The target is Tail tube protein, from Pseudomonadota, possibly a single domain of it: MSSTAYDSYLDDVLAGNITKGDTYYVMLVGSGYTENKGTHTKRSDITSEVSGTGYTAGGQAIVPTFTKDTTNHRVVVTFPQVAWANSTITARKAVYYKRRGGAASADELVCVDDFGADVSTSAGTFTLNATTITINTPA

The starting antibody Fv, with its heavy (H:) and light (L:) chains each numbered sequentially: VH: QVQLQQSGPDVVRPGVSVKISCKGSGYTYENAVYHWVKQSHAKSLEWIGVITSNNGGIKYNQKFKGKAAITVDKSSSTAYLELARLTSEDSAIYYCASFIIDTGEIYWGQGTSVTVSS VL: DIVLTQSPATLSVTPGDSVSLSCRASQTVGDSLHWYQQKSHESPRLLIKYANLLDSGIPSRFSGSGSGTDFTLSINSVETEDFGMYFCQQTLNFPKTFGAGTKLELK

The two are predicted to dock like this:
Amino acid sequence: MSSTAYDSYLDDVLAGNITKGDTYYVMLVGSGYTENKGTHTKRSDITSEVSGTGYTAGGQAIVPTFTKDTTNHRVVVTFPQVAWANSTITARKAVYYKRRGGAASADELVCVDDFGADVSTSAGTFTLNATTITINTPA
Amino acid sequence: QVQLQQSGPDVVRPGVSVKISCKGSGYTYENAVYHWVKQSHAKSLEWIGVITSNNGGIKYNQKFKGKAAITVDKSSSTAYLELARLTSEDSAIYYCASFIIDTGEIYWGQGTSVTVSS
Amino acid sequence: DIVLTQSPATLSVTPGDSVSLSCRASQTVGDSLHWYQQKSHESPRLLIKYANLLDSGIPSRFSGSGSGTDFTLSINSVETEDFGMYFCQQTLNFPKTFGAGTKLELK
């Protein structure tokens, strides 16, 4: 499993388009989605969102924490674990994004987790483990 | 139609606790983000905190840590605000508000009046 | 905490007037500034999200502008149903905060 921030994430943070108080969501996608960290910038760029019992389009709300780590000279963004109970779904990746409440083309992307394989449930609980992004301050 | 129905008004004595409910309907509960807001008088609004309906996070305004406890019951589509060790400063109208992903809109409950009297 | 200062505190107008309400933030809030209307004995109602985006079902006589620290809610040709309280809210960082409000009332 690997986590990749979209390039636009830092640009949007610097522009004030993604902020700590925003509403964040995490959605599940299938193996048909191939992330392009350089050109994918909005929720409208995401394809192959999962469908199935227990999953609602757009995914689930999530409240991250932000930790300033002065020992390692970084900010750590932590998205907590979430789960889809009573689900029958197959997912390959999870995409974290800001939800503005309008068109998908307005919703900024944060990061994508690739599970490395399809993960399936059948009338069971799909658990998405906690995810971190580390923003280092260079010398 | 999305609705947030809050519990009725409470008049309580100082030192006790109160638990306010906010029952949602007309949407898929697991996609909800619940906020709680205190209004002490018609002009003064204070954000208390936020919880997701799926245990995907909780955050409190530091001012309300130790005073407020926010919980959800997924099976009943209900969010709760519990206020501890009430004083007259806690007398207010308390609102729940929820962003509902299904509609992309924010909805407010009707408010719950809490009056603390001796 | 980010402080939002609304002015004026009260604005007295006649229907048909056009008005502007100010919200100033103690530090930049980017576009994470929202406007609410609250009529007497009612819950707040979202009017404008992210500085200038009209919420669904809100009349086009309402508009928002500004970014960073200075924000304006404009009402073009006030109608009788527009009287009430108007609050700004920032959601850039926790805790989320509100201004003290502007009362729009009949002259």
């Amino acid at each position: 499993m690997s986590s990749t921030a979209y390039d636009s994430y830092l640009d949007d943070v610097l522009a004030g388009n993604i902020t700590k108080g925003d509403t964040y969501y995490v959605m599940l996608v299938g193996s048909g989605y191939t992330e392009n960290k350089g050109t994918h910038t909005k929720r409208s760029d995401i394809t192959s969102e999962v469908s199935g019992t227990g999953y609602t389009a757009g995914g689930q709300a999530i409240v991250p924490t932000f930790t300033k780590d002065t020992t390692n000279h970084r900010v750590v963004v932590t998205f907590p674990q979430v789960a889809w109970a009573n689900s029958t779904i197959t997912a390959r990746k999870a995409v974290y994004y800001k939800r503005r409440g309008g068109a998908a083309s307005a919703d900024e992307l944060v990061c994508v987790d690739d599970f490395g394989a399809d993960v399936s449930t059948s009338a069971g609980t799909f658990t998405l483990n906690a995810t971190t992004i580390t923003i280092n301050t260079p010398a | 139609q999305v609705q947030l129905q809050q519990s009725g008004p409470d008049v309580v004595r100082p030192g006790v606790s109160v638990k306010i409910s906010c029952k949602g309907s007309g949407y898929t509960y697991e996609n909800a983000v619940y906020h709680w807001v205190k209004q002490s008088h018609a002009k003064s609004l204070e954000w208390i905190g936020v919880i997701t309906s799926n245990n995907g996070g909780i955050k409190y305004n530091q001012k309300f840590k130790g005073k407020a406890a926010i919980t959800v019951d997924k099976s009943s589509s209900t969010a709760y605000l519990e206020l501890a060790r009430l004083t007259s400063e806690d007398s207010a109208i308390y609102y729940c508000a929820s962003f509902i992903i299904d509609t992309g809109e924010i909805y407010w409950g009707q408010g719950t009046s809490v009056t603390v009297s001796s | 905490d980010i402080v939002l200062t609304q002015s004026p505190a009260t604005l007295s107008v006649t229907p048909g007037d056009s008005v502007s309400l100010s919200c100033r933030a103690s530090q930049t809030v980017g576009d994470s500034l929202h406007w609410y209307q609250q009529k007497s004995h009612e819950s707040p109602r979202l009017l404008i999200k992210y500085a200038n985006l009209l919420d669904s079902g809100i009349p086009s006589r309402f508009s928002g502008s500004g970014s960073g620290t200075d924000f304006t809610l404009s009402i073009n040709s006030v109608e009788t149903e527009d009287f009430g309280m108007y609050f700004c809210q920032q959601t850039l960082n926790f805790p989320k905060t509100f201004g003290a409000g502007t009362k729009l009332e009949l002259k």

All structures here are computer models, and the binding outcomes are predicted from them, not measured.

What happens in the first trial, with leucine in place of H:Asp102 and valine in place of L:Leu92?

Prediction: Affinity decreases sharply. H:Leu102 rests against the target's Thr56, and L:Val92 keeps the backbone hydrogen bonds to target residues Thr19, Lys20 and Gly21. Nearby, however, H:Asn31, H:Phe99 and H:Ile101 lose contacts with the target's Tyr25, Gly101 and Arg99, respectively, which may outweigh the gain. The starting sequence remains the working design.

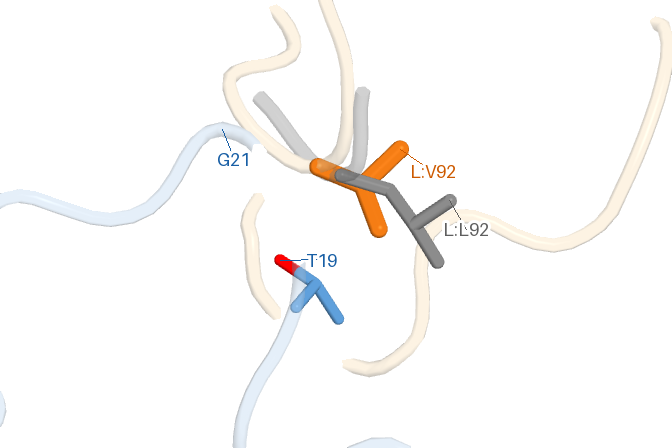
Valine in place of L:Leu92 near the target's Thr19 and Gly21, with the old side chain gray, the new one orange and target residues blue. These views use one predicted model apiece and draw its polar contacts as dashes; the discussion ignores those that don't recur across predictions.

How about alanine in place of H:Thr52, leucine in place of H:Ile58 and serine in place of L:Asp31?

Prediction: The trio is strongly deleterious. The model cannot place this variant reliably, so only the old contacts offer clues. H:Thr52 lay against the target's Ala61 and Ile62, while H:Ile58 only grazed Val63. L:Asp31 formed a salt bridge with the target's Arg100, which uncharged serine cannot reproduce.

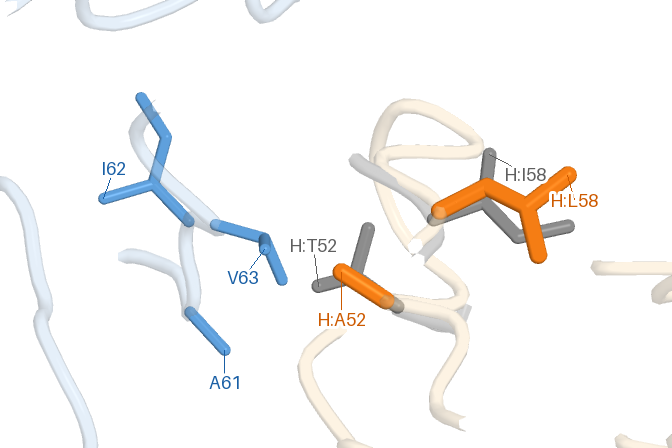
Alanine in place of H:Thr52 and leucine in place of H:Ile58, with the target's Ala61, Ile62 and Val63.

What comes of tyrosine in place of H:Thr28, methionine in place of H:Gly56 and threonine in place of H:Phe99?

Prediction: This variant ranks far lower, and its position on the target is uncertain. H:Thr28 was marginal, but H:Gly56 made a backbone hydrogen bond with the target's Val63, where a long side chain may not fit. Threonine also gives up the ring that met the target's Tyr25, Arg99 and Gly101.

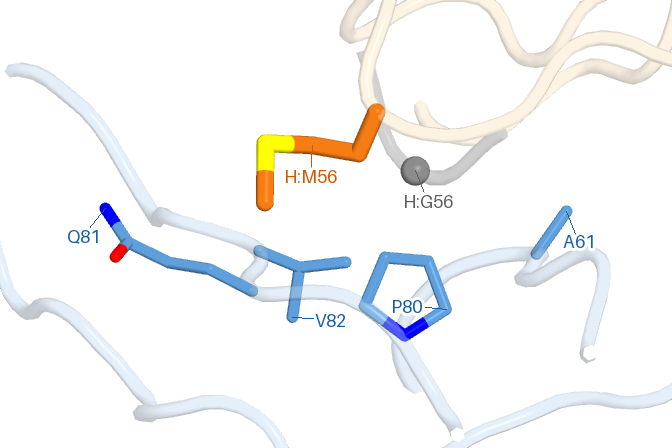
Methionine in place of H:Gly56, laid onto the earlier pose beside the target's Ala61, Pro80, Gln81 and Val82.

Suppose we put glutamate in place of H:Ala32 and alanine in place of L:Phe94?

Prediction: The pair is very harmful. No dependable complex emerges. Glutamate brings bulk and charge to a spot that just brushed the target's Ala61, and alanine removes the ring covering the target's Lys20 and Gly21. Either could be responsible.

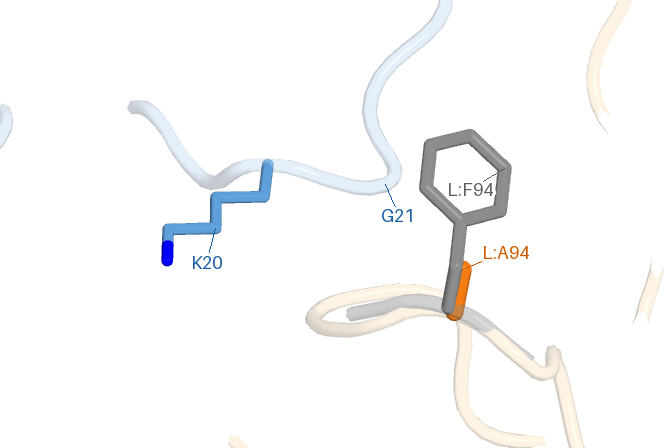
Alanine in place of L:Phe94, laid onto the earlier pose beside the target's Lys20 and Gly21.

What about glutamine in place of both H:Gly104 and L:Phe94?

Prediction: Affinity again decreases steeply, with no trustworthy pose. H:Gly104 sat at the fringe of the target's Gly101, and there may be little room for a side chain. At L:94, flexible, polar glutamine is probably a poor substitute for a flat ring against the target's Lys20 and Gly21.

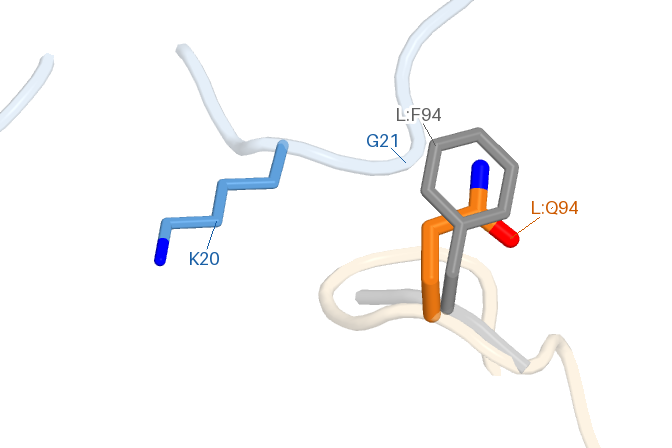
Glutamine in place of L:Phe94, overlaid on the earlier pose with the target's Lys20 and Gly21.

How does the binder fare with tyrosine in place of L:Gly30 and phenylalanine in place of L:Tyr50?

Prediction: It ranks much lower. The model leaves the docking unresolved. Phenylalanine retains the ring that lay along the target's Lys98 and Arg100, losing only a hydroxyl. Replacing glycine with tyrosine near the target's Gly16 is the more drastic change, though this trial cannot separate the two.

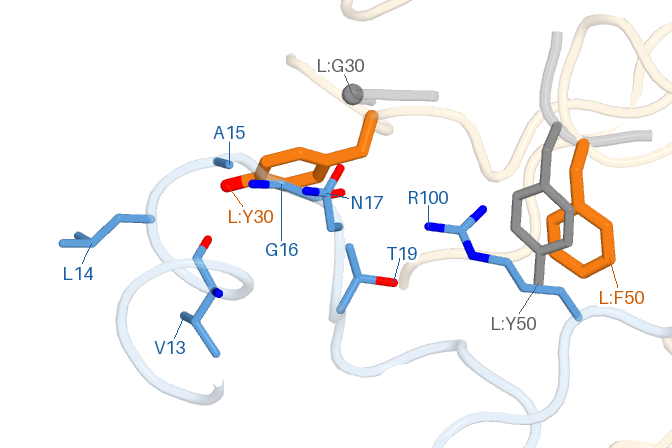
Tyrosine in place of L:Gly30 and phenylalanine in place of L:Tyr50, laid onto the earlier pose near target residues including Gly16, Asn17, Thr19 and Arg100.

What follows from methionine in place of H:Phe99, serine in place of L:Asp31 and asparagine in place of L:Phe94?

Prediction: These swaps are highly deleterious together. They remove the salt bridge to the target's Arg100 and the rings beside its Tyr25 and Lys20. Without a reliable structure, the cost cannot be divided among them.

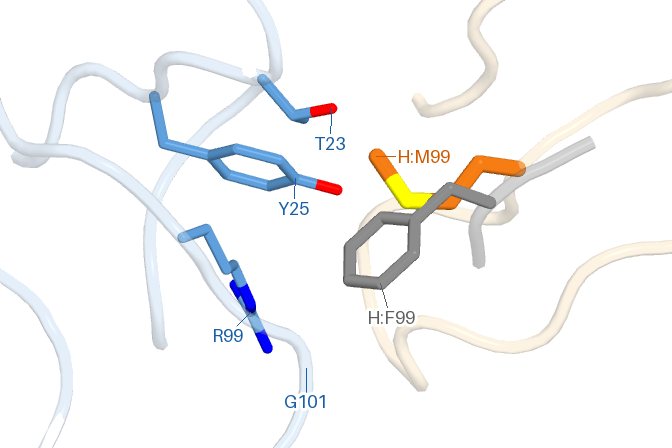
Methionine in place of H:Phe99, with the target's Thr23, Tyr25, Arg99 and Gly101.

And leucine in place of H:Gly56, with arginine in place of H:Gly57?

Prediction: The design ranks far below the working design, and its placement is doubtful. These glycines of the second heavy-chain loop sat by the target's Val63, with H:Gly57 also near Pro80. Large side chains at both positions could crowd that surface or distort the loop.

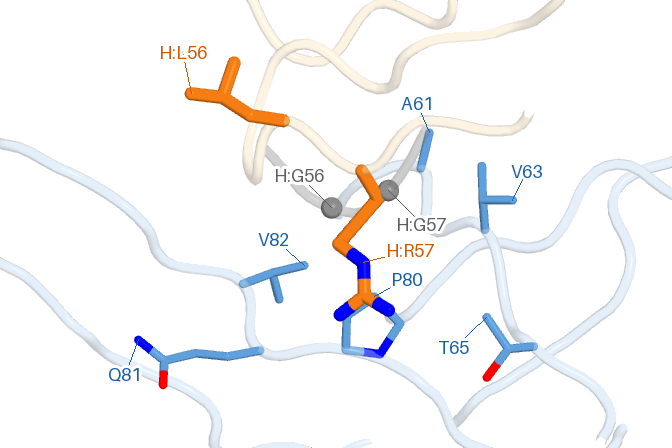
Leucine in place of H:Gly56 and arginine in place of H:Gly57, laid onto the earlier pose near target residues including Val63, Thr65 and Pro80.

What is the effect of asparagine in place of H:Gly57 and tyrosine in place of L:Leu92?

Prediction: Affinity increases. H:Asn57 leans on the target's Val63 and hydrogen-bonds to its backbone, while H:Gly56 loses its own bond there. Neighboring H:Asn55 gains contacts with the target's Gln60 and Val82. L:Tyr92 preserves the leucine's contacts, so the visible gains are on the heavy chain, although neither swap is tested alone. Both enter the working design.

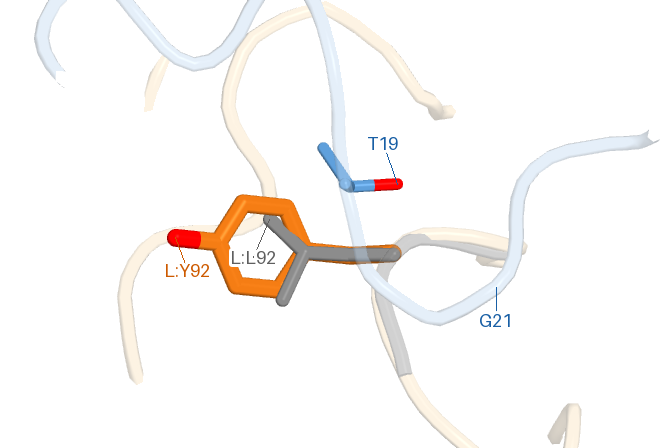
Tyrosine in place of L:Leu92, with the target's Thr19 and Gly21.

What if we use valine in place of H:Thr52, isoleucine in place of H:Thr103 and aspartate in place of L:Asn93?

Prediction: The set is roughly neutral. H:Val52, similar in shape to threonine, still meets the target's Ala61, and L:Asp93 still meets its Lys20. Neither residue at H:103 makes lasting contact. Some contacts slip elsewhere, including the bond from L:Lys96 to the target's Gly21. The working design is unchanged.

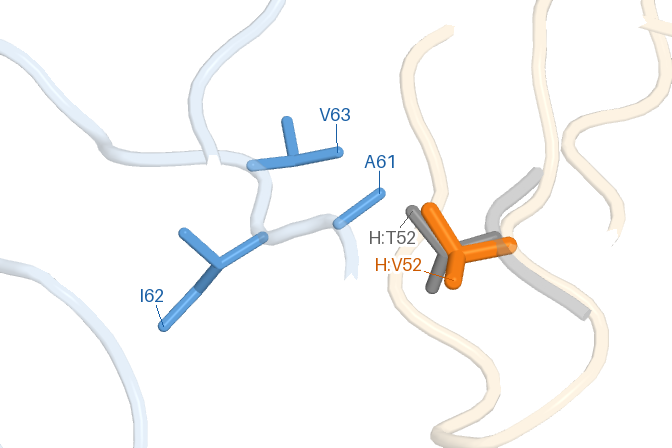
Valine in place of H:Thr52, with the target's Ala61, Ile62 and Val63.

Where do we land with tyrosine in place of H:Val33, glutamate in place of H:Asp102 and aspartate in place of L:Asn93?

Prediction: The combination is beneficial. In the working design, valine only skimmed the target's Thr23, Tyr25 and Ala61. H:Tyr33 fits against these and Val63, and hydrogen-bonds to the backbone of the target's Tyr24 and Ile62. A ring tipped with a hydroxyl suits such a mix of nonpolar surface and exposed backbone. H:Glu102 and L:Asp93 contribute little contact here, making tyrosine the likeliest source of the gain. All three are carried forward.

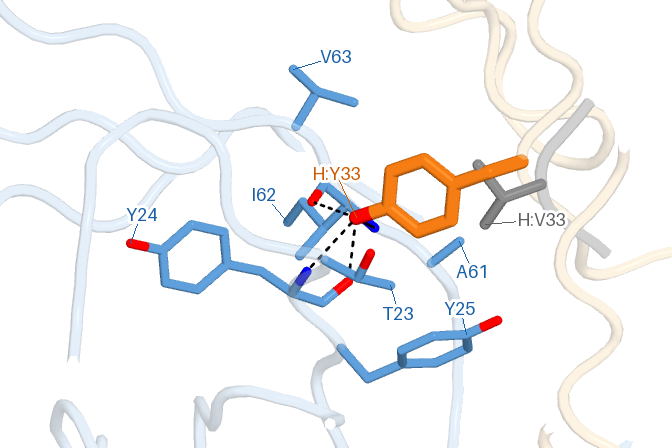
Tyrosine in place of H:Val33, among the target's Thr23, Tyr24, Tyr25, Ala61, Ile62 and Val63.

What results from glutamine in place of H:Phe99 and tyrosine in place of L:Phe94?

Prediction: This design ranks higher. L:Tyr94 keeps a ring on the target's Lys20 and Gly21. H:Gln99 trades the phenylalanine's contacts with the target's Tyr25, Arg99 and Gly101 for one with Thr23. Meanwhile, H:Thr28 gains a hydrogen bond to the target's Thr56, and H:Asn31 pairs backbone to backbone with its Ala61. A better-seated first heavy-chain loop may more than repay the lost contacts. The working design takes both swaps.

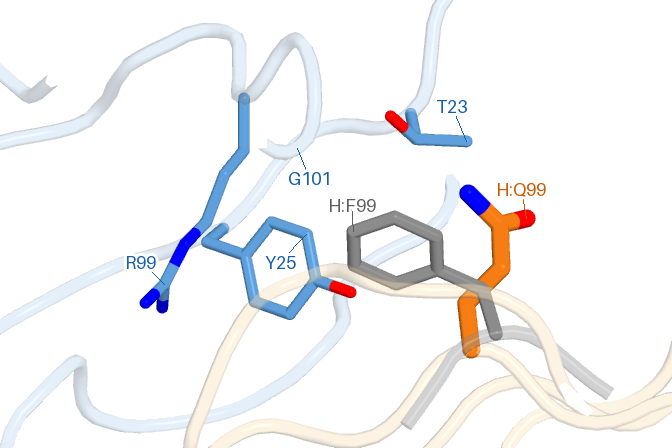
Glutamine in place of H:Phe99, with the target's Thr23, Tyr25, Arg99 and Gly101.

How do isoleucine in place of H:Thr103, tyrosine in place of L:Ser32 and serine in place of L:Thr91 play out?

Prediction: Affinity decreases greatly. Where serine made only glancing contact, L:Tyr32 lies against the target's Thr19 and Asp22 and hydrogen-bonds to its Gly16, Asn17 and Lys98. The other swapped residues stay peripheral. Yet H:Thr28 and H:Asn31 lose their recently gained bonds, suggesting that the light chain's gains come at the heavy chain's expense.

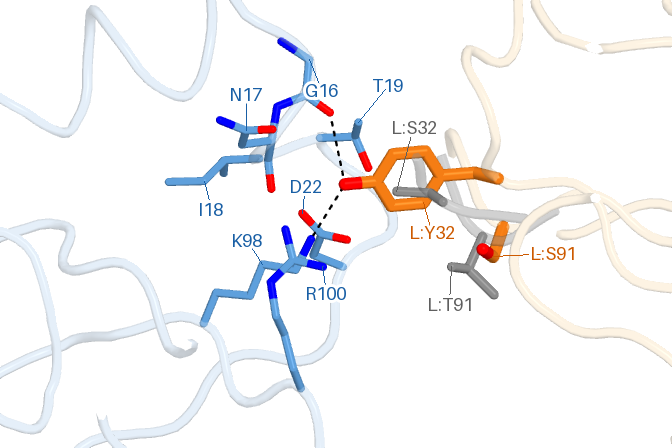
Tyrosine in place of L:Ser32 and serine in place of L:Thr91, near target residues including Gly16, Asn17, Thr19, Asp22 and Lys98.

What happens with isoleucine in place of H:Thr28, glutamine in place of H:Asn54 and glycine in place of L:Tyr92?

Prediction: The changes are severely harmful. Isoleucine lacks threonine's hydroxyl and loses hold of the target's Thr56. The longer H:Gln54 still touches the target's Gln60 but no longer hydrogen-bonds to it or to Ala83. L:Gly92 keeps only the backbone bond to the target's Lys20, letting go of Thr19 and Gly21. New contacts from H:Asn55 apparently cannot compensate.

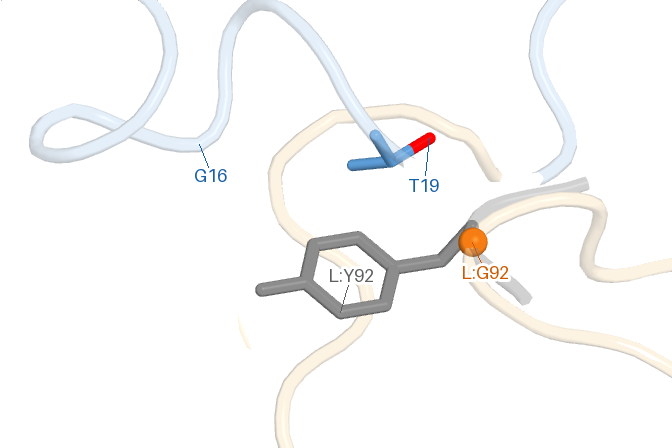
Glycine in place of L:Tyr92, with the target's Gly16 and Thr19.

What about leucine in place of H:Ile100, arginine in place of L:Ser32 and glutamate in place of L:Asp93?

Prediction: The variant ranks lower. L:Arg32 forms a salt bridge with the target's Asp22 and bonds to the backbone of Gly16 and Asn17, but its positive charge sits close to the target's Lys98 and Arg100. H:Leu100 loses a faint contact with the target's Tyr25, and L:Glu93 loosens from Lys20. The bonds from H:Thr28 and H:Asn31 to the target's Thr56 and Ala61 disappear again.

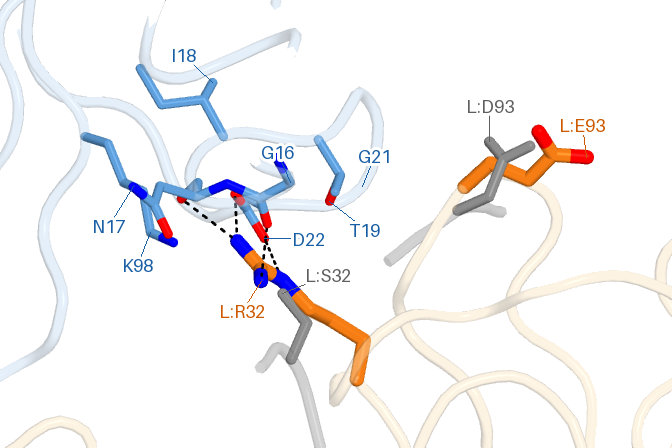
Arginine in place of L:Ser32 and glutamate in place of L:Asp93, near target residues including Asn17, Gly21, Asp22 and Lys98.

How does valine in place of H:Thr52 work alongside tyrosine in place of L:Ser32?

Prediction: The pair is deleterious. L:Tyr32 hydrogen-bonds to the target's Asn17, Asp22 and Lys98, while H:Val52 keeps Ala61 but loses Ile62. The binder shifts, and the same H:Thr28 and H:Asn31 bonds break. Since this valine belonged to a neutral set earlier, bulk at L:32 is the stronger suspect.

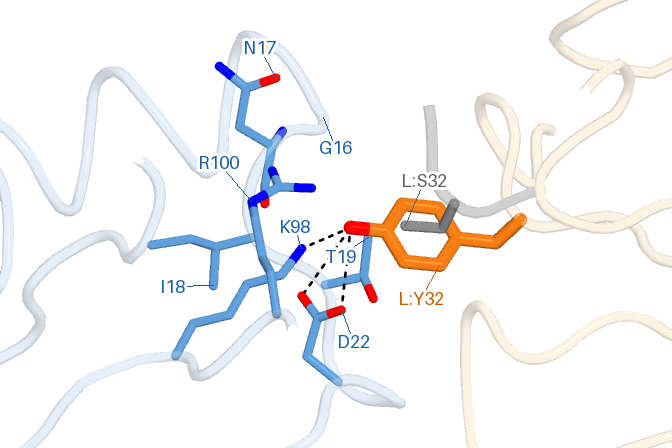
Tyrosine in place of L:Ser32, near target residues including Asn17, Thr19, Asp22 and Lys98.

What comes of glutamate in place of H:Asn31, aspartate in place of H:Tyr33 and glutamine in place of L:Tyr94?

Prediction: Affinity decreases drastically, and the model finds no convincing arrangement. H:Asn31 was hydrogen-bonded along the target's Gly59 to Ala61, and both tyrosines supplied rings to the interface. Aspartate at H:33 is probably too short and too charged for the target's surface around Tyr25 and Val63.

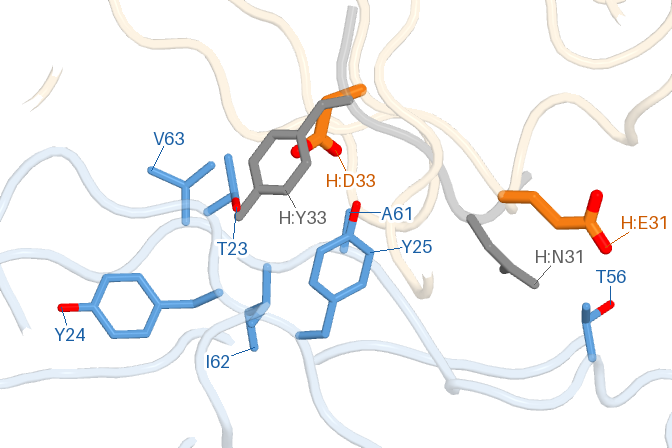
Aspartate in place of H:Tyr33 and glutamate in place of H:Asn31, laid onto the earlier pose near target residues including Tyr25, Thr56, Ala61 and Val63.

The best design overall is the working design from the twelfth trial. It carries H:Tyr33, H:Asn57, H:Gln99, H:Glu102, L:Tyr92, L:Asp93 and L:Tyr94, ranks far above the start in predicted binding, and has a confidently modeled interface.

Its sequence: VH: QVQLQQSGPDVVRPGVSVKISCKGSGYTYENAYYHWVKQSHAKSLEWIGVITSNNGNIKYNQKFKGKAAITVDKSSSTAYLELARLTSEDSAIYYCASQIIETGEIYWGQGTSVTVSS VL: DIVLTQSPATLSVTPGDSVSLSCRASQTVGDSLHWYQQKSHESPRLLIKYANLLDSGIPSRFSGSGSGTDFTLSINSVETEDFGMYFCQQTYDYPKTFGAGTKLELK

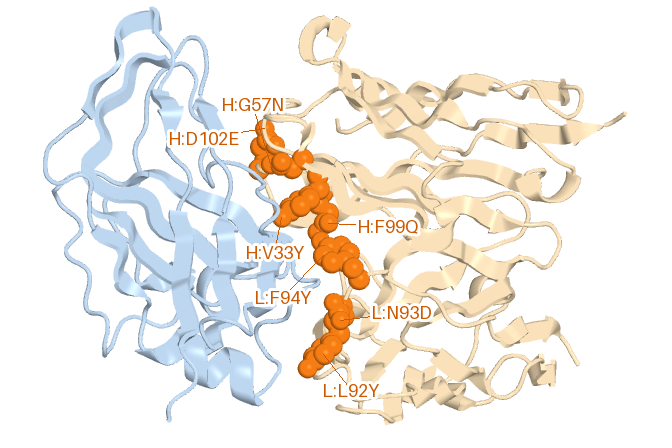
The whole final complex, with the target pale blue, the binder pale orange and side chains that differ from the start as orange spheres.

So what does this target want? Because the swaps came in groups, the lessons for single positions are inferences. On the heavy chain, the predictions favor tyrosine at H:33, spanning the target's Thr23 to Tyr25 and Ala61 to Val63. Around it, they favor compact polar residues: H:Thr28 for the target's Thr56, H:Asn31 and H:Asn54 for its Gln60, and H:Asn57 beside its Pro80. H:Ile101 supplies nonpolar contact with the target's Tyr25 and the loop from Thr56 to Gln60, while H:99 can do without a ring.

On the light chain, they favor a large side chain at L:92 with its backbone bonded along the target's Thr19 to Gly21, an aromatic ring at L:94 over Lys20 and Gly21, and L:Asp31 and L:Tyr50 facing the target's Arg100.

They disfavor bulky residues at H:56 and L:32, and small or polar nonaromatic replacements at L:94. Above all, they favor keeping both chains seated at once: designs that add light-chain contacts while loosening the first heavy-chain loop consistently rank lower.